Scientist: Which surface of the target does this nanobody cover?

Colleague: A patch of helices and neighbouring loops and strands on D-aminoacyl-tRNA deacylase from Percomorphaceae. All structures and outcomes here come from prediction, not measurement.

Scientist: The target sequence is MYDFRSTSHVCTTLCWSLTWNSNKTDSCLLQARTVIQQCSHAKIKLKPAVDGADAQWAEVGQGLVVYVCFFHGATEDVTNEMANTLMTTRLFRKHSGHCVSLLDLPGSILFVPQDSLLGKPAPNRRMQYKGGCELWWGAQLFSSLVSACRELMTGSAKCTNAGVKVEHGLYGRKQEIALNSVEPQSVLLEF

The starting nanobody is QVQLVESGGGSVQAGGSLRLSCAASGQTSSIDIMGWFRQAPGKEREGVAALDLDDGKTYYADSVKGRFTVSLDNAKNTVYLQMNSLKPEDTALYYCAALDLDGISEDGLPNKFYWGQGTQVTVSA

Folding the sequences together gives this model.
Amino acid sequence: MYDFRSTSHVCTTLCWSLTWNSNKTDSCLLQARTVIQQCSHAKIKLKPAVDGADAQWAEVGQGLVVYVCFFHGATEDVTNEMANTLMTTRLFRKHSGHCVSLLDLPGSILFVPQDSLLGKPAPNRRMQYKGGCELWWGAQLFSSLVSACRELMTGSAKCTNAGVKVEHGLYGRKQEIALNSVEPQSVLLEF
Amino acid sequence: QVQLVESGGGSVQAGGSLRLSCAASGQTSSIDIMGWFRQAPGKEREGVAALDLDDGKTYYADSVKGRFTVSLDNAKNTVYLQMNSLKPEDTALYYCAALDLDGISEDGLPNKFYWGQGTQVTVSA
């Protein structure tokens, strides 16, 4: 028995249920995983303080913090899908009860590379971090994601007039983050 | 600034071999990884193979594992891609690239990539 579903929104999937009769791994092909949180302010350290120079931080005000990992086999097209979903889904509830997207808020966005999102518990009760994209390719995908989001903001007069921005950490580097949020409303989005 | 000069592209028949070269010059001490991307007409760009310049670890796309080998000549600041058992689907424009993991591009994008001009590889059936 096979069920084919649309793949146009968040998951590119070829779900054939093989199987039904054995322990299945997920038959959907995952390219990226994100955890998103709403914030009033967030920052990430780009350079540590050294030799009398202050640390350099990238900062955003009201908006979204996005933790992201890429899986082995991810293609560059997924970053356009991710950007569209993150920027246009109506995530933010206004006082009127009406929900708006990041572009319509308008808000800023901070991307944080986070390979720990690959984690799954193993049978020996230890965490396993498998299936991640190679560092070489993941860096390119992360750059493409930031670029795609900036293109969407540039196309919005509301965002430009408000001075909102896309900020980011550095892929493959250990980074310190500070986040301030009243109700972060954490959401998992997979692509 | 880092400059990358590619050479070695060309045409071969299926089953043949080619060796690409990428010579790096300029401020190369900041480069963490060097390697190769490719793009065929009408397809997405993909990473092919790369080499970490610190520990020598190599990375390969699944489609080329066992057929392609990336290597480094430190004395010449040159990265090679040996391509064996070539198939028609390997036909693409091959780009050398260098990655500074701590860098930010001039356009403000995370991690600084430097790109070569590209060299064509064509594999006939």

Numbering runs sequentially along each chain, without an antibody scheme. What does the binder substitution P110->E in CDR3 do?

Colleague: Computed binding goes down. Proline rests against the target's F142, S143, V146 and H168, whereas glutamate only grazes H168 and L170. A charge probably suits this largely nonpolar spot poorly.

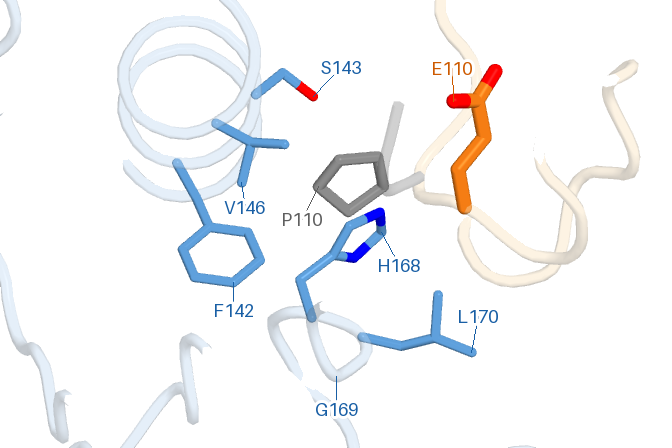
P110->E near the target's F142, V146 and H168, with the old side chain gray, the new one orange and target residues blue. Here and below, any dashes link polar atoms that lie close in one sampled model; the text goes by what most predictions agree on, which may be fewer bonds.

Scientist: And L99->I with N111->Y, both in CDR3?

Colleague: That candidate comes out far behind in the prediction. Originally, L99 contacts the target's W136 and A139, and N111 hydrogen-bonds to the backbone of its Y171. Altered branching or added bulk may interfere, but the candidate has no reliable placement to inspect.

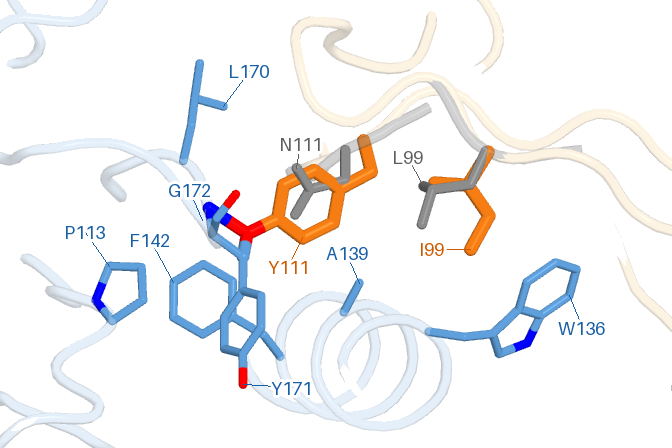
L99->I and N111->Y near the target's W136, A139 and Y171.

Scientist: What about L101->Y and I104->V in the same loop?

Colleague: It is expected to be a much weaker binder. L101 normally lies against the target's L135 and R173, and I104 against its H168. The new arrangement is uncertain, and I can't separate the substitutions.

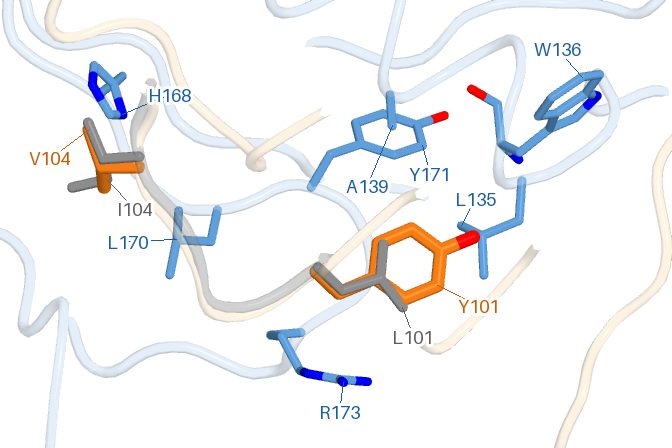
L101->Y and I104->V near the target's L135, H168 and R173.

Scientist: Suppose we pair Y59->R in CDR2 with L99->V?

Colleague: It comes out behind in the prediction. Arginine keeps tyrosine's contact with the target's E134 and adds a salt bridge, but the shorter valine hardly reaches W136 and loses A139. That lost packing may outweigh the charge pair.

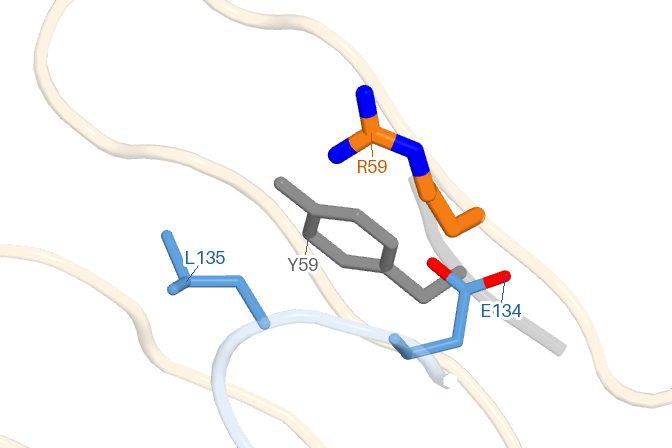
Y59->R beside the target's E134 and L135.

Scientist: How do D102->L and F113->Y fare in CDR3?

Colleague: Computed binding drops sharply, and the binder shifts. Position 102 trades a salt bridge with the target's R173 for packing against L46, K47 and L170. Tyrosine hydrogen-bonds to the backbone of the target's W136 but loses phenylalanine's contacts with A139 and Q140. Either could be responsible.

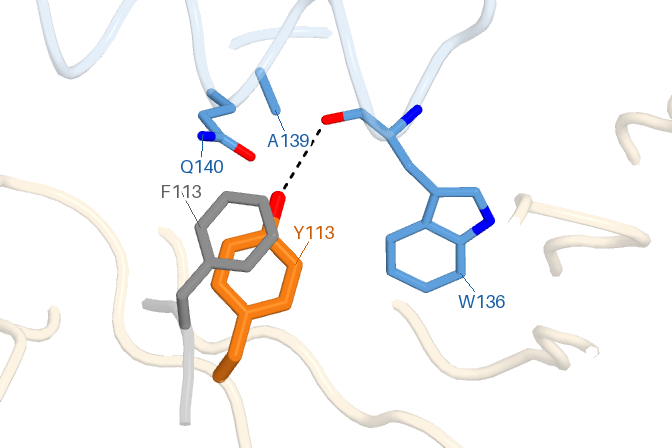
F113->Y near the target's W136, A139 and Q140.

Scientist: And L101->E alone?

Colleague: It falls far behind in the prediction. Glutamate might seem a good partner for the target's R173, yet no dependable complex emerges. I infer that leucine's nonpolar contact with L135 and R173 matters more.

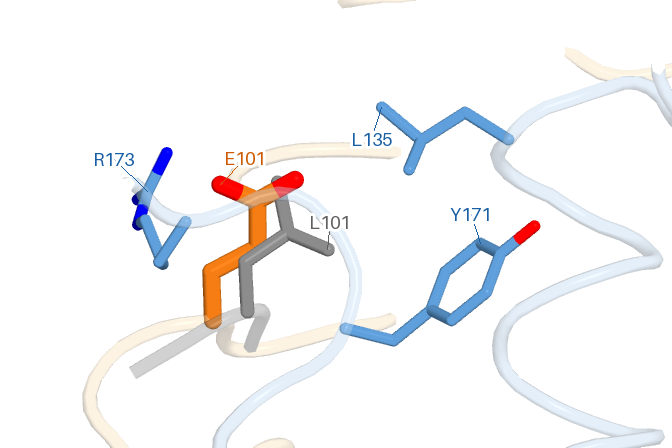
L101->E overlaid on the earlier pose, near the target's L135 and R173.

Scientist: What happens with D54->N in CDR2 and K112->Q in CDR3?

Colleague: Computed binding goes up, making this the best design so far. Each substitution removes a charge, but neither position touches the target steadily before or after, and the binder's N111 loses contact with A139. The contacts don't explain the gain.

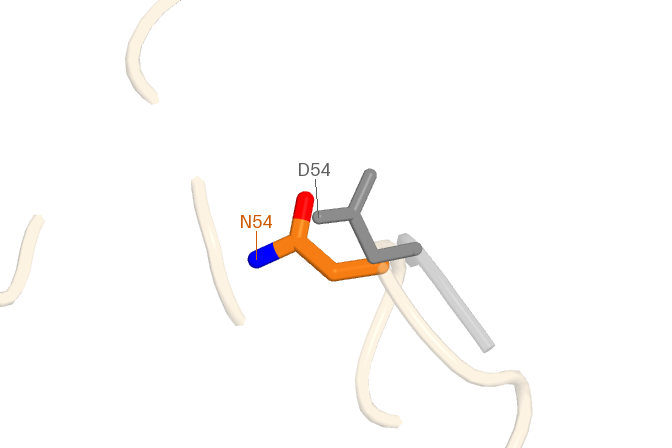
D54->N, with no target residue close enough to draw.

Scientist: On that design, what about T28->I in CDR1, plus I104->V and L109->D in CDR3?

Colleague: This is expected to be a stronger binder, so all three carry forward. Position 28 makes no steady contact either way. Position 104 keeps the target's L170 and swaps H168 for K47. Aspartate 109 gives up leucine's packing on V146 and S147 and sits near the like-charged E167, which looks unfavorable. However, the binder's K57 gains a salt bridge with E134 and its Y59 reaches W137, so wider readjustment may compensate.

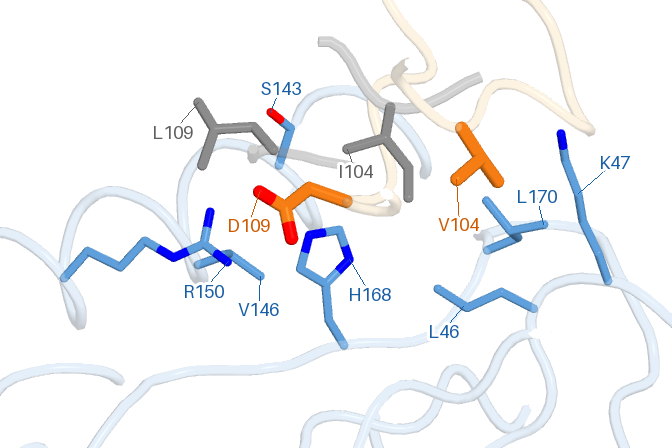
I104->V and L109->D near the target's K47, V146, H168 and L170.

Scientist: How about Y59->R, P110->S and F113->W together?

Colleague: Computed binding goes down steeply. In the best design so far, Y59 meets the target's E134 and W137, P110 its L46, H168 and L170, and F113 its W136, A139 and Q140. Replacing these rings may spoil the fit, though the candidate's position is too uncertain to tell.

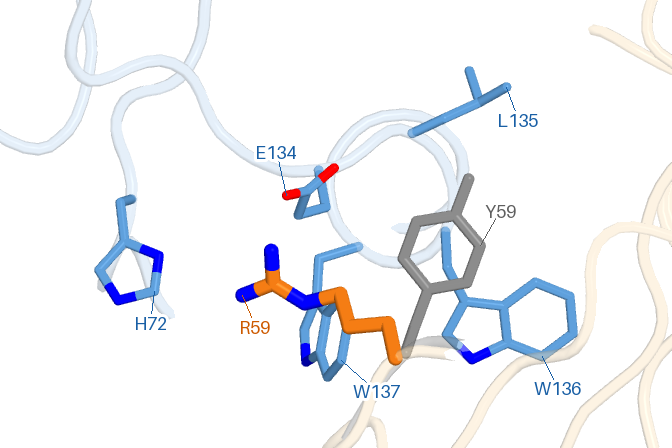
Y59->R overlaid on the earlier pose, near the target's E134 and W137.

Scientist: And I33->E in CDR1, with L101->F and F113->N?

Colleague: A much weaker binder is expected, with no trustworthy placement. All three original residues lie against the target's L135 or W136. Polar groups at 33 and 113 plausibly suit that greasy surface badly, and phenylalanine may crowd it.

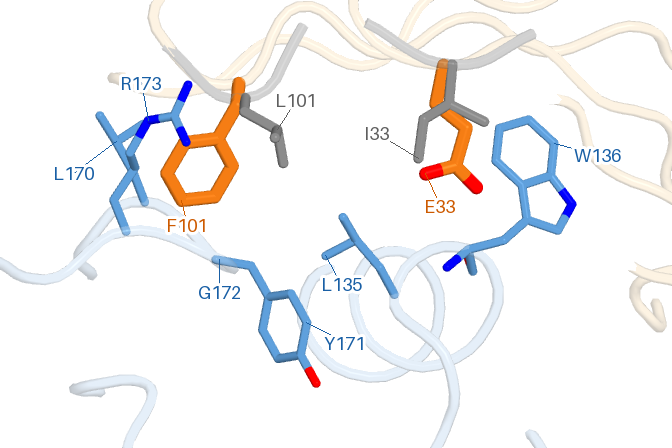
I33->E and L101->F overlaid on the earlier pose, near the target's L135, W136 and R173.

Scientist: What do N54->E, D109->L and Q112->K give?

Colleague: The candidate comes out well behind in the prediction. Position 54 stays out of contact, and leucine regains the target's V146 and S147. In the best design so far, Q112 now touches the target's L170 and Y171 and hydrogen-bonds to Y171's backbone. Lysine loses all that, which may contribute.

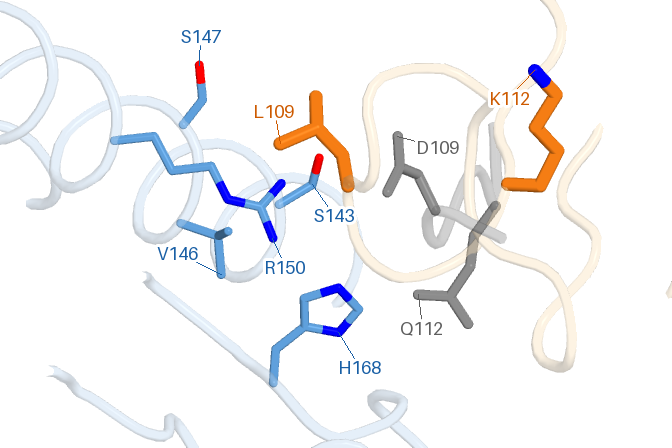
D109->L and Q112->K near the target's V146 and S147, with the old binder overlaid on the new pose.

Scientist: What about I33->L, A50->M in CDR2, and D102->T?

Colleague: Computed binding falls a long way. I33 and A50 both adjoin the target's W136, and D102 pairs with its R173. Methionine could crowd the tryptophan and threonine cannot form a salt bridge, but without a credible complex these are guesses.

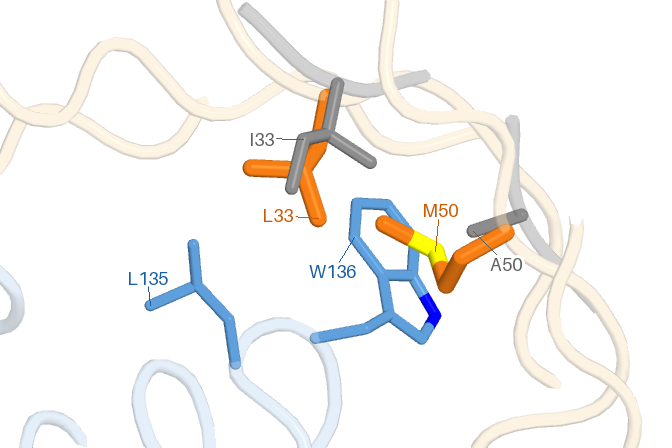
I33->L and A50->M overlaid on the earlier pose, near the target's L135 and W136.

Scientist: And V104->I, Q112->K and F113->W?

Colleague: It is expected to be a far weaker binder, and its placement is unresolved. V104 and Q112 normally share the target's L170, while F113 meets its W136. The first two substitutions restore starting residues, so the bulky tryptophan is a suspect, though it isn't isolated.

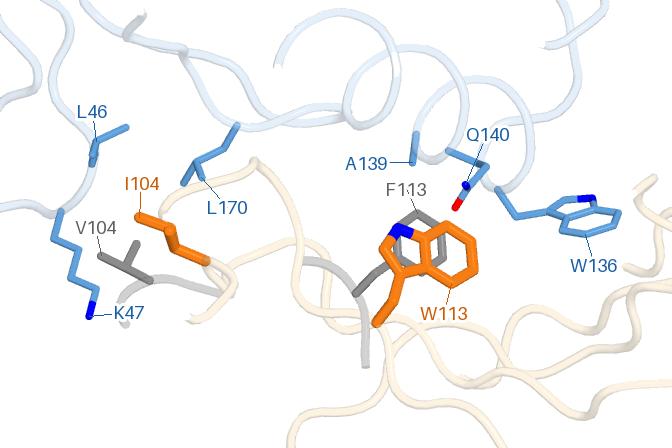
V104->I and F113->W near the target's K47, W136, Q140 and L170.

Scientist: What does D109->L do by itself?

Colleague: Computed binding goes down. Leucine removes the like-charge pairing with the target's E167 and packs against V146 and S147, but the binder's K57 loses E134 and its Y59 loses W137. Aspartate may favor a better overall seating. The larger drop when N54->E and Q112->K are included suggests that one or both add a cost.

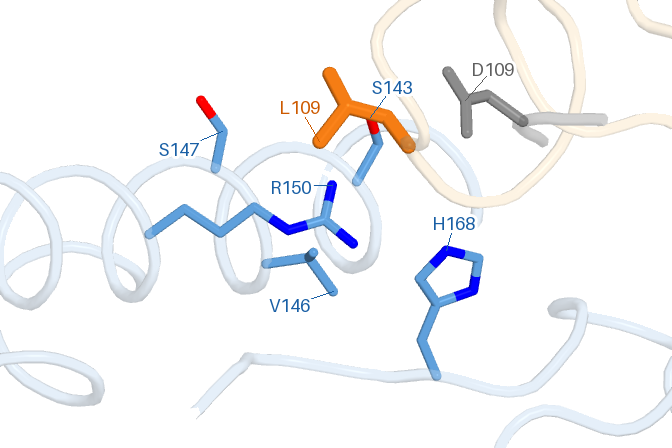
D109->L near the target's V146 and S147, with the old binder overlaid on the new pose.

Scientist: And I33->L by itself?

Colleague: It comes out ahead in the prediction and becomes the best design so far. Leucine keeps the target's W136 but leaves L135, and the binder's K57 loses its salt bridge, so the contacts offer no clear reason. The result does point to A50->M or D102->T as the trouble in the earlier combination.

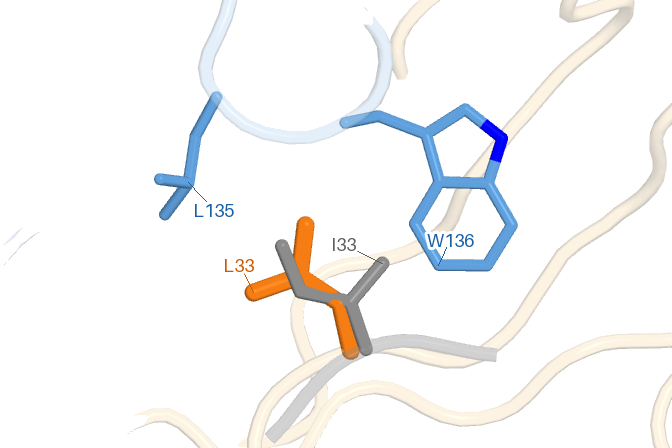
I33->L beside the target's L135 and W136.

Scientist: From there, what about L101->I, D102->A and Q112->R?

Colleague: Computed binding drops heavily, leaving no reliable arrangement. The original residues engage the target's L135, R173, L170 and Y171. Alanine cannot keep the salt bridge, and the other substitutions may disturb the fit.

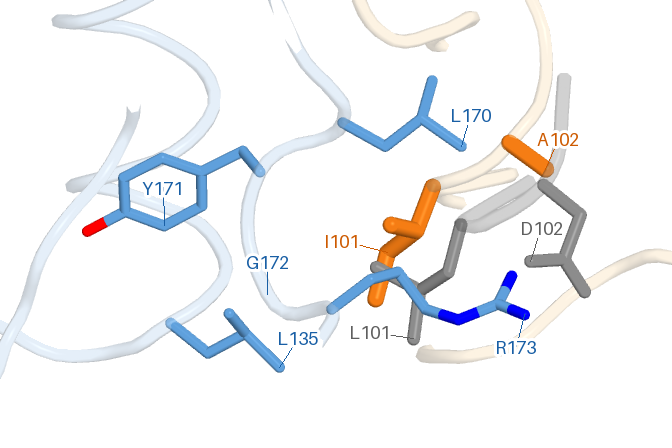
L101->I and D102->A near the target's L135 and R173.

Scientist: Which design is best overall?

Colleague: The one carrying T28->I, I33->L, D54->N, I104->V, L109->D and K112->Q. It is expected to be a much stronger binder than the start, with a confidently predicted interface. Its sequence is QVQLVESGGGSVQAGGSLRLSCAASGQISSIDLMGWFRQAPGKEREGVAALDLNDGKTYYADSVKGRFTVSLDNAKNTVYLQMNSLKPEDTALYYCAALDLDGVSEDGDPNQFYWGQGTQVTVSA

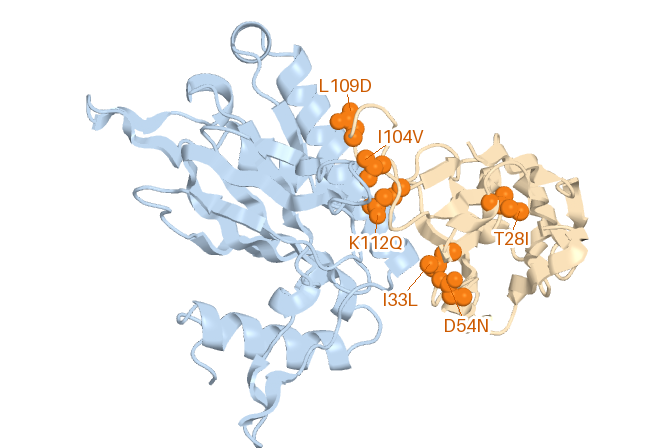
The final complex, with the target pale blue, the binder pale orange and side chains that differ from the start as orange spheres.

Scientist: So what does this target want from a binder?

Colleague: The predictions favor nonpolar side chains around the target's L135 and W136: the binder's L33, F37, A50, L99, L101 and F113. They also favor V104, P110 and a neutral Q112 against the target's L170, and aspartate over leucine at 109. Polar contacts border this core, with the binder's D102 pairing with R173, and its framework E44 and R45 engaging the target's T75 to D77.

Avoid glutamate at binder positions 101 and 110. Be wary of replacing L99, D102 or F113, although those were only changed in combinations. An extra salt bridge or hydrophobic contact doesn't guarantee better computed binding, so judge each substitution by the whole interface.